# Fitting a nanobody to phosphoribosyl-ATP pyrophosphatase

How does a binder hold a surface where hydrophobic side chains alternate with polar groups and stretches of bare backbone? This site on bacterial phosphoribosyl-ATP pyrophosphatase is built from helices and glycine-containing loops, and a nanobody must cover its nonpolar parts without leaving buried polar groups unpaired. All structures are computed, and each effect rests on a model's assessment of the interface, with nothing measured.

Target sequence: MDRKTFEELFAELQQKATGDPATSRTAELVGKGVHAIGKKVVEEAAEVWMAAEYEGADATAEEISQLLYHLQVMMIARGISLDDVYSHL

Starting nanobody: DVQLVESGGGLVQAGGSLRLSCAASGFTGPALVEYWGRQAPGKGREWVSGIHVTFGTTAYAKSVKGRFTISRDNAKNTLYLQMNNLKPEDTALYYCARLEATPYGLLYWGQGTQVTVSS

Backbone model:
Amino acid sequence: MDRKTFEELFAELQQKATGDPATSRTAELVGKGVHAIGKKVVEEAAEVWMAAEYEGADATAEEISQLLYHLQVMMIARGISLDDVYSHL
Amino acid sequence: DVQLVESGGGLVQAGGSLRLSCAASGFTGPALVEYWGRQAPGKGREWVSGIHVTFGTTAYAKSVKGRFTISRDNAKNTLYLQMNNLKPEDTALYYCARLEATPYGLLYWGQGTQVTVSS
Repeated sequence: MDRKTFEELFAELQQKATGDPATSRTAELVGKGVHAIGKKVVEEAAEVWMAAEYEGADATAEEISQLLYHLQVMMIARGISLDDVYSHL
Repeated sequence: DVQLVESGGGLVQAGGSLRLSCAASGFTGPALVEYWGRQAPGKGREWVSGIHVTFGTTAYAKSVKGRFTISRDNAKNTLYLQMNNLKPEDTALYYCARLEATPYGLLYWGQGTQVTVSS
């Protein structure tokens, strides 16, 4: 069972974001710009909150994974690396 | 005002090489991703290659991988496509596109440069 780390996901998304927007959801999202990506980030953050309050741990983890994905798309749309983010942790 | 101008097209024999350039001028915002696309006569547009300006990551269509190389000269604000081992099926109008790093995603297109590969 192969599990993708946050670092591995970022490398994958960097590649997908450079690809054909007609076939890559990540490239499509990057092309829509920060405003559209920002709305997805807020939506997924709200889903994490609702899942934590009203559903369960598995549903919450799923929503966290969606939030992490969209945060990485935002990083790519702004040219922000993992090291840029880690330097503030 | 904003302008993308392709150059370097022409007639070449199969197996030959060409280097396309796309010079950007008049843009006030930074580029995020740049693309090469092509359109053969009577066919739809085909995405060929892309480059992320900040990260330098590149991607290629399967039909050109290993033969074409995308690159960018940041100082000249110019995008390149090195095309090697050209085939008659590569005959098309080649155009560049520029996605600017803006809140709403602005995509600009050049007018294109013709590449014709004879057998």

Numbering is sequential along each chain, with no antibody scheme. Residues belong to the binder unless assigned to the target.

In the starting model, CDR2 lies against target Q14, Q15 and T18 and the region around target G79. CDR3 meets the target between V30 and H35, CDR1 reaches target A77 and P21, and framework W47 covers target G19 and D20. Each trial mutates the parent, meaning the best design so far, and only an improved variant replaces it.

## Trial 1

Together, Y35→M, G50→R, T57→S and L99→V render the binder much less potent in predicted binding. In the parent, Y35 rests on target P21 and L99 on target V30 and G31, while G50 and T57 graze target T18. The variant cannot be placed reliably, so its contacts are unknown. Arginine may be too large for position 50, but no mutation is isolated.

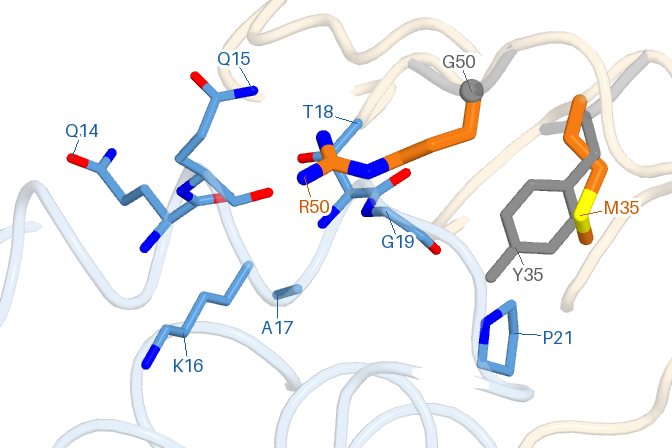
Y35→M and G50→R overlaid on the parent's pose near target T18 and P21, with old side chains gray, new ones orange and target residues blue. Throughout, dashed lines are the polar contacts of just the one model drawn; the text counts only contacts that most of the models share.

## Trial 2

As a result of V33→A, predicted affinity decreases. V33, in CDR1, has no persistent target contact, and the variant's pose is uncertain, so contacts do not explain the loss. Valine may help support the loop from within.

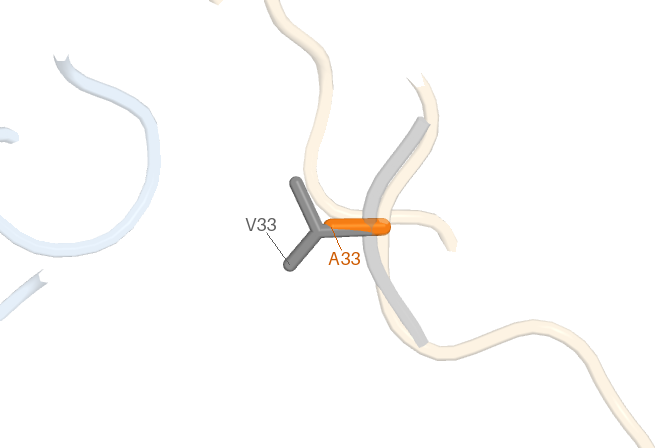
V33→A, with no target residue near enough to draw.

## Trial 3

The modelled grip of the G50→L variant loosens greatly. G50, in CDR2, only brushes target T18, and with leucine there is no dependable pose. Glycine's lack of a side chain probably lets the target approach closely.

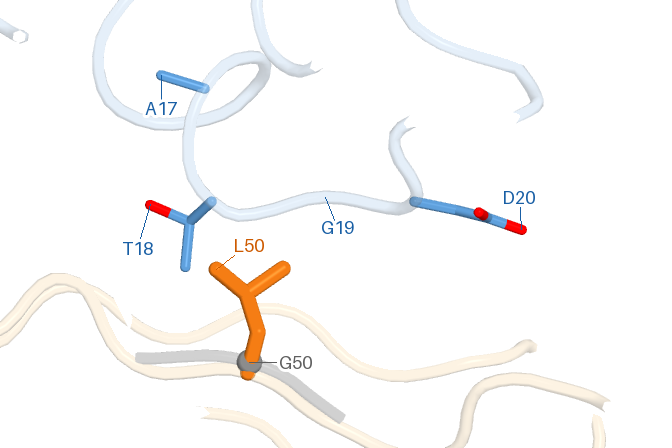
G50→L overlaid on the parent's pose, beside target A17, T18, G19 and D20.

## Trial 4

Y35→N, A59→S, L99→D and Y104→H are predicted to render the binder less potent. In the parent, Y35 meets target P21, A59 target T18, L99 target V30 and G31, and Y104 target H35. The new arrangement is unresolved. Every replacement is more polar, which suggests a cost in nonpolar packing that cannot be assigned to one position.

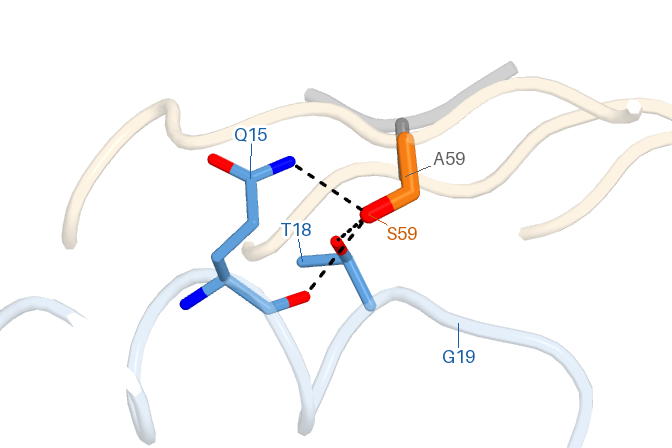
A59→S with target Q15, T18 and G19.

## Trial 5

As a result of L32→I, H52→Y, F55→I and T102→P, computed affinity falls sharply. The parent's H52 hydrogen-bonds to the backbone of target I76, beside a broad patch covered by F55. L32 lies on target A77, and T102 skims target G33 and V34. The variant has no trustworthy pose, so disruption of CDR2 is only one possible cause.

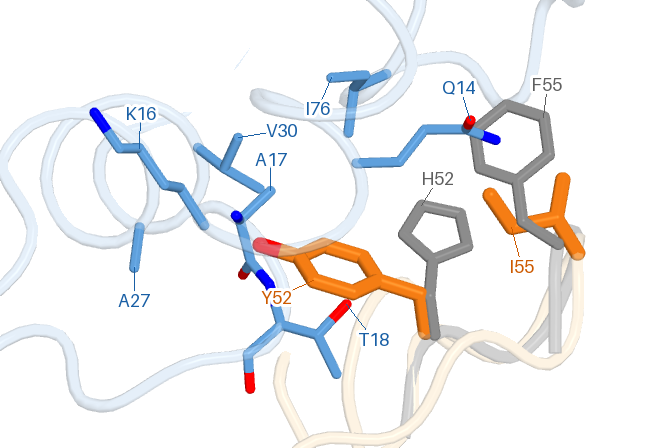
F55→I and H52→Y on the parent's pose, with target Q14, T18 and I76.

## Trial 6

With G50→Y, T54→N, A59→E and P103→F, the predicted grip loosens greatly. In the parent, G50 and A59 lie by target T18, T54 rests on target G79, and the P103 backbone hydrogen-bonds to that of target V34 and H35. The new contacts cannot be established. Crowding near target T18 and loss of proline's rigidity could both contribute.

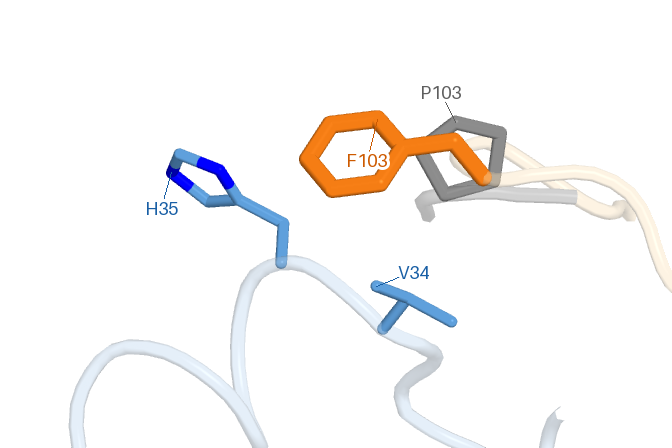
P103→F on the parent's pose, with target V34 and H35.

## Trial 7

L32→G, G50→I, I51→V and H52→L render the binder far less potent in the model, with no clear binding mode. They remove the side chain that meets target A77 and the imidazole that bonds to target I76, and alter the residues grazing target T18. Bulk at position 50 is again suspect, though not separable from the rest.

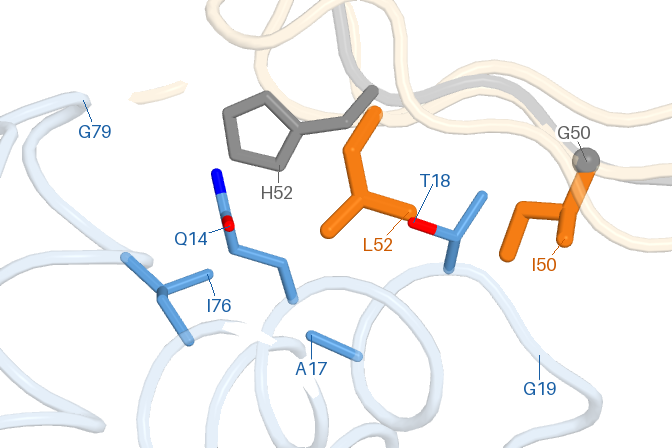
H52→L and G50→I on the parent's pose, with target T18, I76 and G79.

## Trial 8

As a result of L32→D, T54→V, T57→V and G105→N, expected affinity decreases. The parent's L32 and T54 lean on target A77 and G79 respectively, whereas T57 and G105 make only glancing contact. The variant's placement is uncertain. A charge facing the methyl of target A77 could be costly, but the combined result does not show what each mutation does.

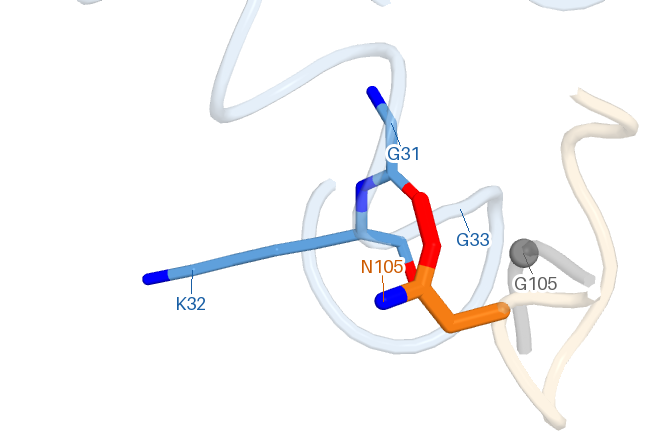
G105→N with target G31, K32 and G33.

## Trial 9

The computed grip of the L32→W variant loosens greatly. Leucine fits against target A77, while tryptophan yields no reliable complex. Both are hydrophobic, so the size and shape of the indole ring are the likelier problem.

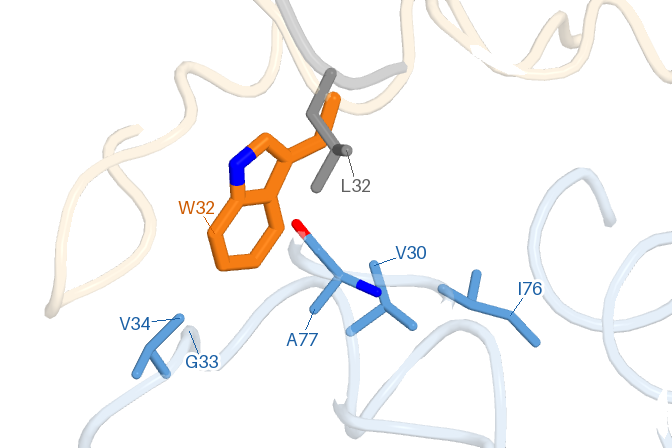
L32→W with target V30, V34, I76 and A77.

## Trial 10

T57→V renders the binder more potent in predicted binding. Threonine at this CDR2 position hardly reaches target Q14 and T18, whereas valine packs against target Q14 and Q15. Exchanging a hydroxyl for a methyl keeps the branched shape and probably suits the glutamines' methylene groups, since even polar residues offer nonpolar surface. The mutation, also present in the losing combination of trial 8, is carried forward.

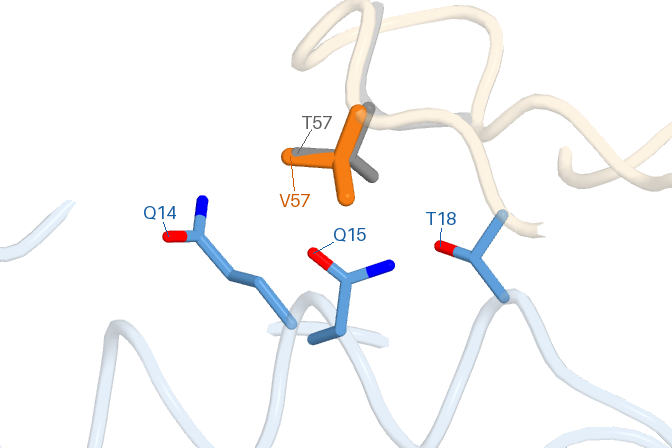
T57→V with target Q14, Q15 and T18.

## Trial 11

As a result of H52→A, predicted affinity drops steeply. Alanine cannot make histidine's side-chain hydrogen bond to the backbone of target I76, and no convincing pose emerges. That bond, the ring's bulk, or both appear to anchor CDR2.

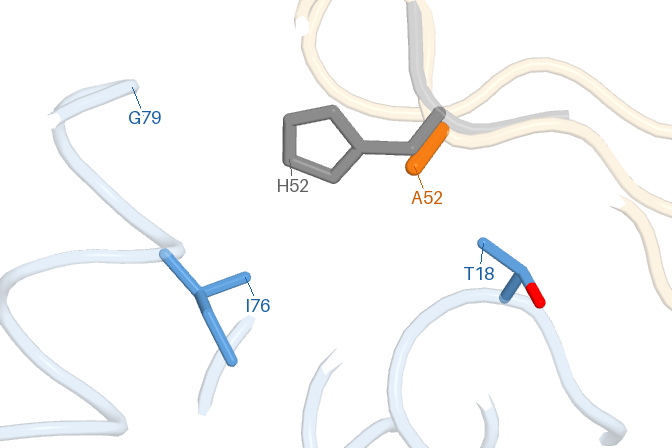
H52→A with target T18, I76 and G79.

## Trial 12

The modelled grip of the V57→S variant loosens greatly. Valine's packing gives way to faint contact with target Q14, Q15 and T18. New packing of L32 on target V30 and H52 on target T18 does not compensate. Together with trial 10, this suggests that position 57 needs nonpolar bulk.

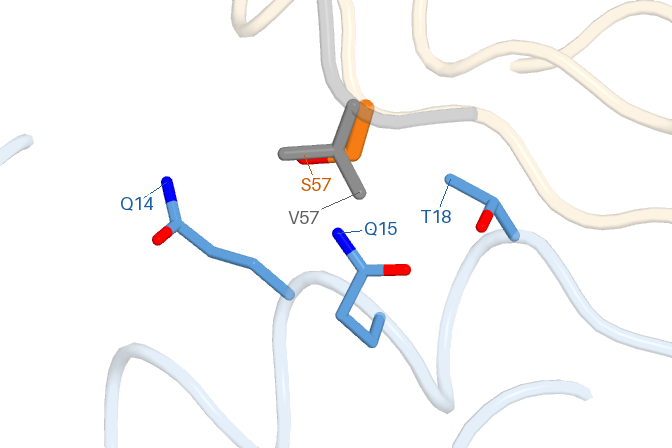
V57→S with target Q14, Q15 and T18.

## Trial 13

A101→G is predicted to render the binder more potent. Alanine in this part of CDR3 only brushes target A77, while glycine forms a backbone-to-backbone hydrogen bond with target V34. G105 gains a similar bond with target K32, and L32 gains packing on target V30. Removing the methyl plausibly lets the loop settle along the target's main chain. This variant becomes the parent.

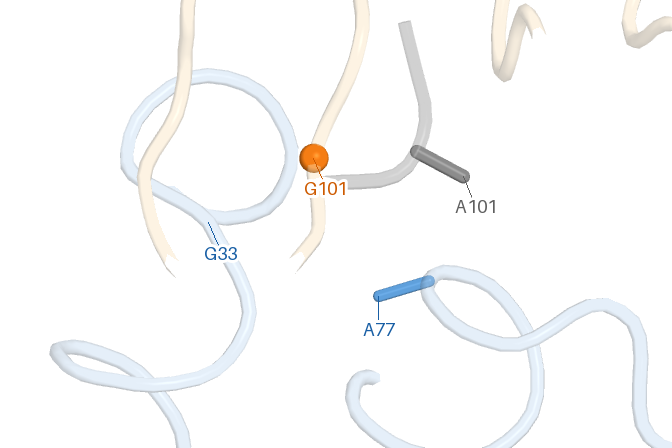
A101→G with target G33 and A77.

## Trial 14

As a result of A31→S, L32→V, V57→T and G101→L, computed affinity decreases. Position 31 stays off the interface. V32 keeps target A77 but loses target V30, which L99 picks up. T57 packs on target Q14 and bonds to its backbone, but gives up packing on target Q15. L101 reaches target R78, while the backbone bonds of positions 101 and 105 disappear. Undoing the earlier gains probably outweighs the new contacts, although the individual shares are unknown.

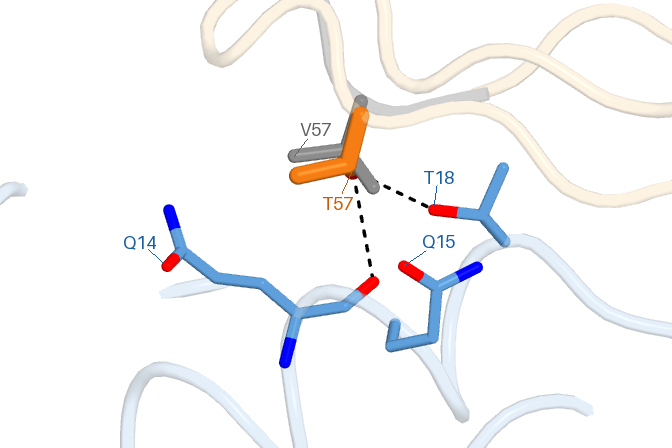
V57→T with target Q14, Q15 and T18.

## Trial 15

The predicted grip of the F55→I variant loosens greatly. Phenylalanine nestles among target F10, Q14, I76, G79, I80 and S81, and the isoleucine variant has no well-defined pose. Hydrophobicity alone seems insufficient where a flat ring can span the patch.

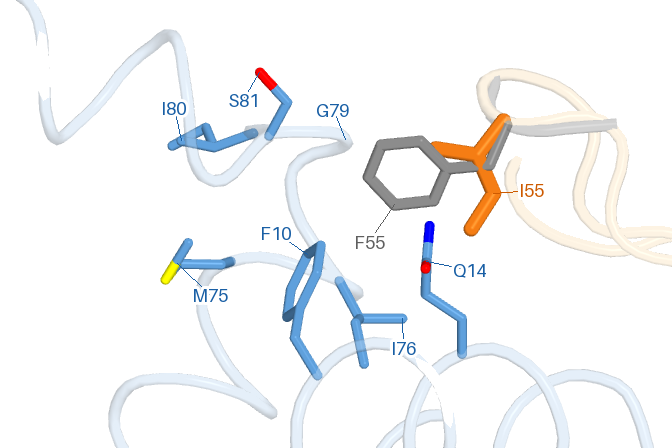
F55→I on the parent's pose, with target F10, Q14, I76, G79, I80 and S81.

## Trial 16

P30→S, V33→I, E34→D and T54→V together render the binder more potent in the model. Positions 30 and 34 still make no lasting target contact. I33 lightly touches target T18 and V30 in addition to target A17, and V54 lies on target G79 as threonine did. Packing on target V30 passes from L32 to L99. A better nonpolar fit is plausible, but these small shifts single out no cause. All four mutations are carried forward.

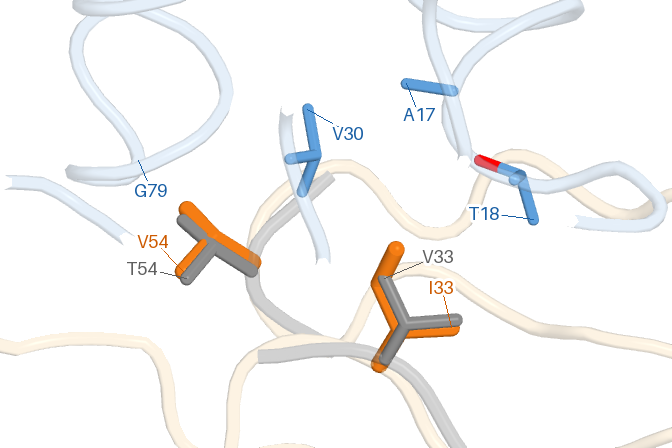
V33→I and T54→V with target A17, T18, V30 and G79.

## Trial 17

As a result of L99→Y, expected affinity falls sharply. Tyrosine keeps contact with target G31 but loses target V30, and the backbone bond between G101 and target V34 goes too. The larger ring may push CDR3 out of position, spreading the damage beyond the mutated residue.

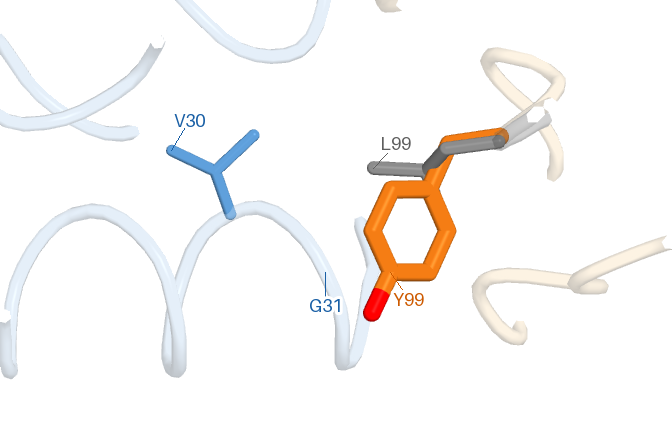
L99→Y with target V30 and G31.

## Trial 18

The computed grip of the A59→Y variant loosens greatly. Alanine's methyl sits against target T18, and the variant cannot be positioned with confidence. There is probably too little room here for a ring.

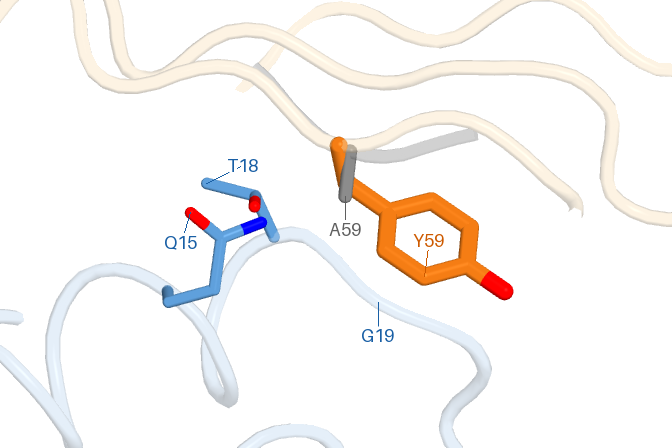
A59→Y with target Q15, T18 and G19.

## Trial 19

F55→H renders the binder less potent in predicted binding. Histidine still packs on target F10 and G79 and adds hydrogen bonds to target Q14 and the backbone of target I80, but loses the rest of phenylalanine's packing. The penalty is milder than isoleucine's against an earlier parent. This suggests that a flat ring preserves part of the fit, while polar bonds do not repay the lost nonpolar coverage.

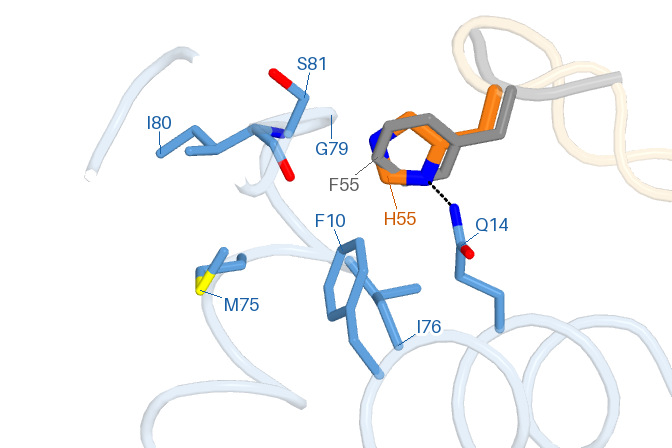
F55→H with target F10, Q14, I76, G79, I80 and S81.

## The resulting design and what the site wants

The best design comes from trial 16 and carries P30→S, V33→I, E34→D, T54→V, T57→V and A101→G. It is predicted to bind far better than the start, with a confidently modelled interface.

Final nanobody: DVQLVESGGGLVQAGGSLRLSCAASGFTGSALIDYWGRQAPGKGREWVSGIHVVFGVTAYAKSVKGRFTISRDNAKNTLYLQMNNLKPEDTALYYCARLEGTPYGLLYWGQGTQVTVSS

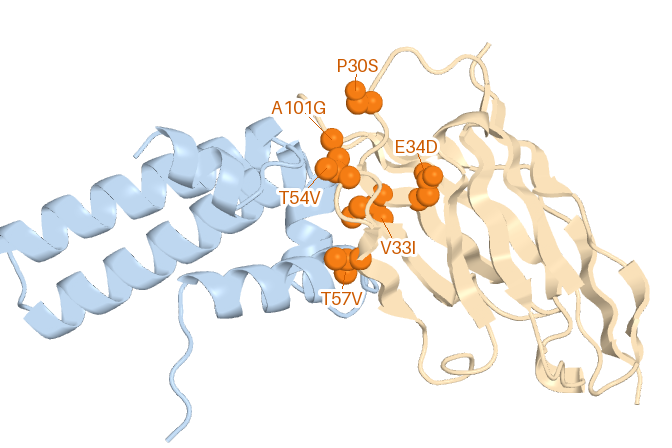
The whole final complex, with the target pale blue, the binder pale orange and side chains that differ from the start as orange spheres.

In CDR2, the predictions favor phenylalanine at 55 for the patch around target F10 and I76, histidine at 52 for the backbone of target I76, and valine at 57 against target Q14 and Q15. Near target T18, they favor keeping G50 and A59 small.

In CDR3, they favor leucine at 99 against target V30 and G31, and glycine at 101, which joins P103 and G105 in bonding to the target backbone at K32, V34 and H35. Leucine at 32 suits target A77. Y35, W47, T58 and Y104 also line the interface but are never tested alone, and S30, I33, D34 and V54 are supported only as a group.

The predictions argue against added bulk at 50, large rings at 32, 59 and 99, trimming 33 or 52 to alanine, an aliphatic substitute such as isoleucine at 55, and trading nonpolar packing for polar groups at 55 or 57.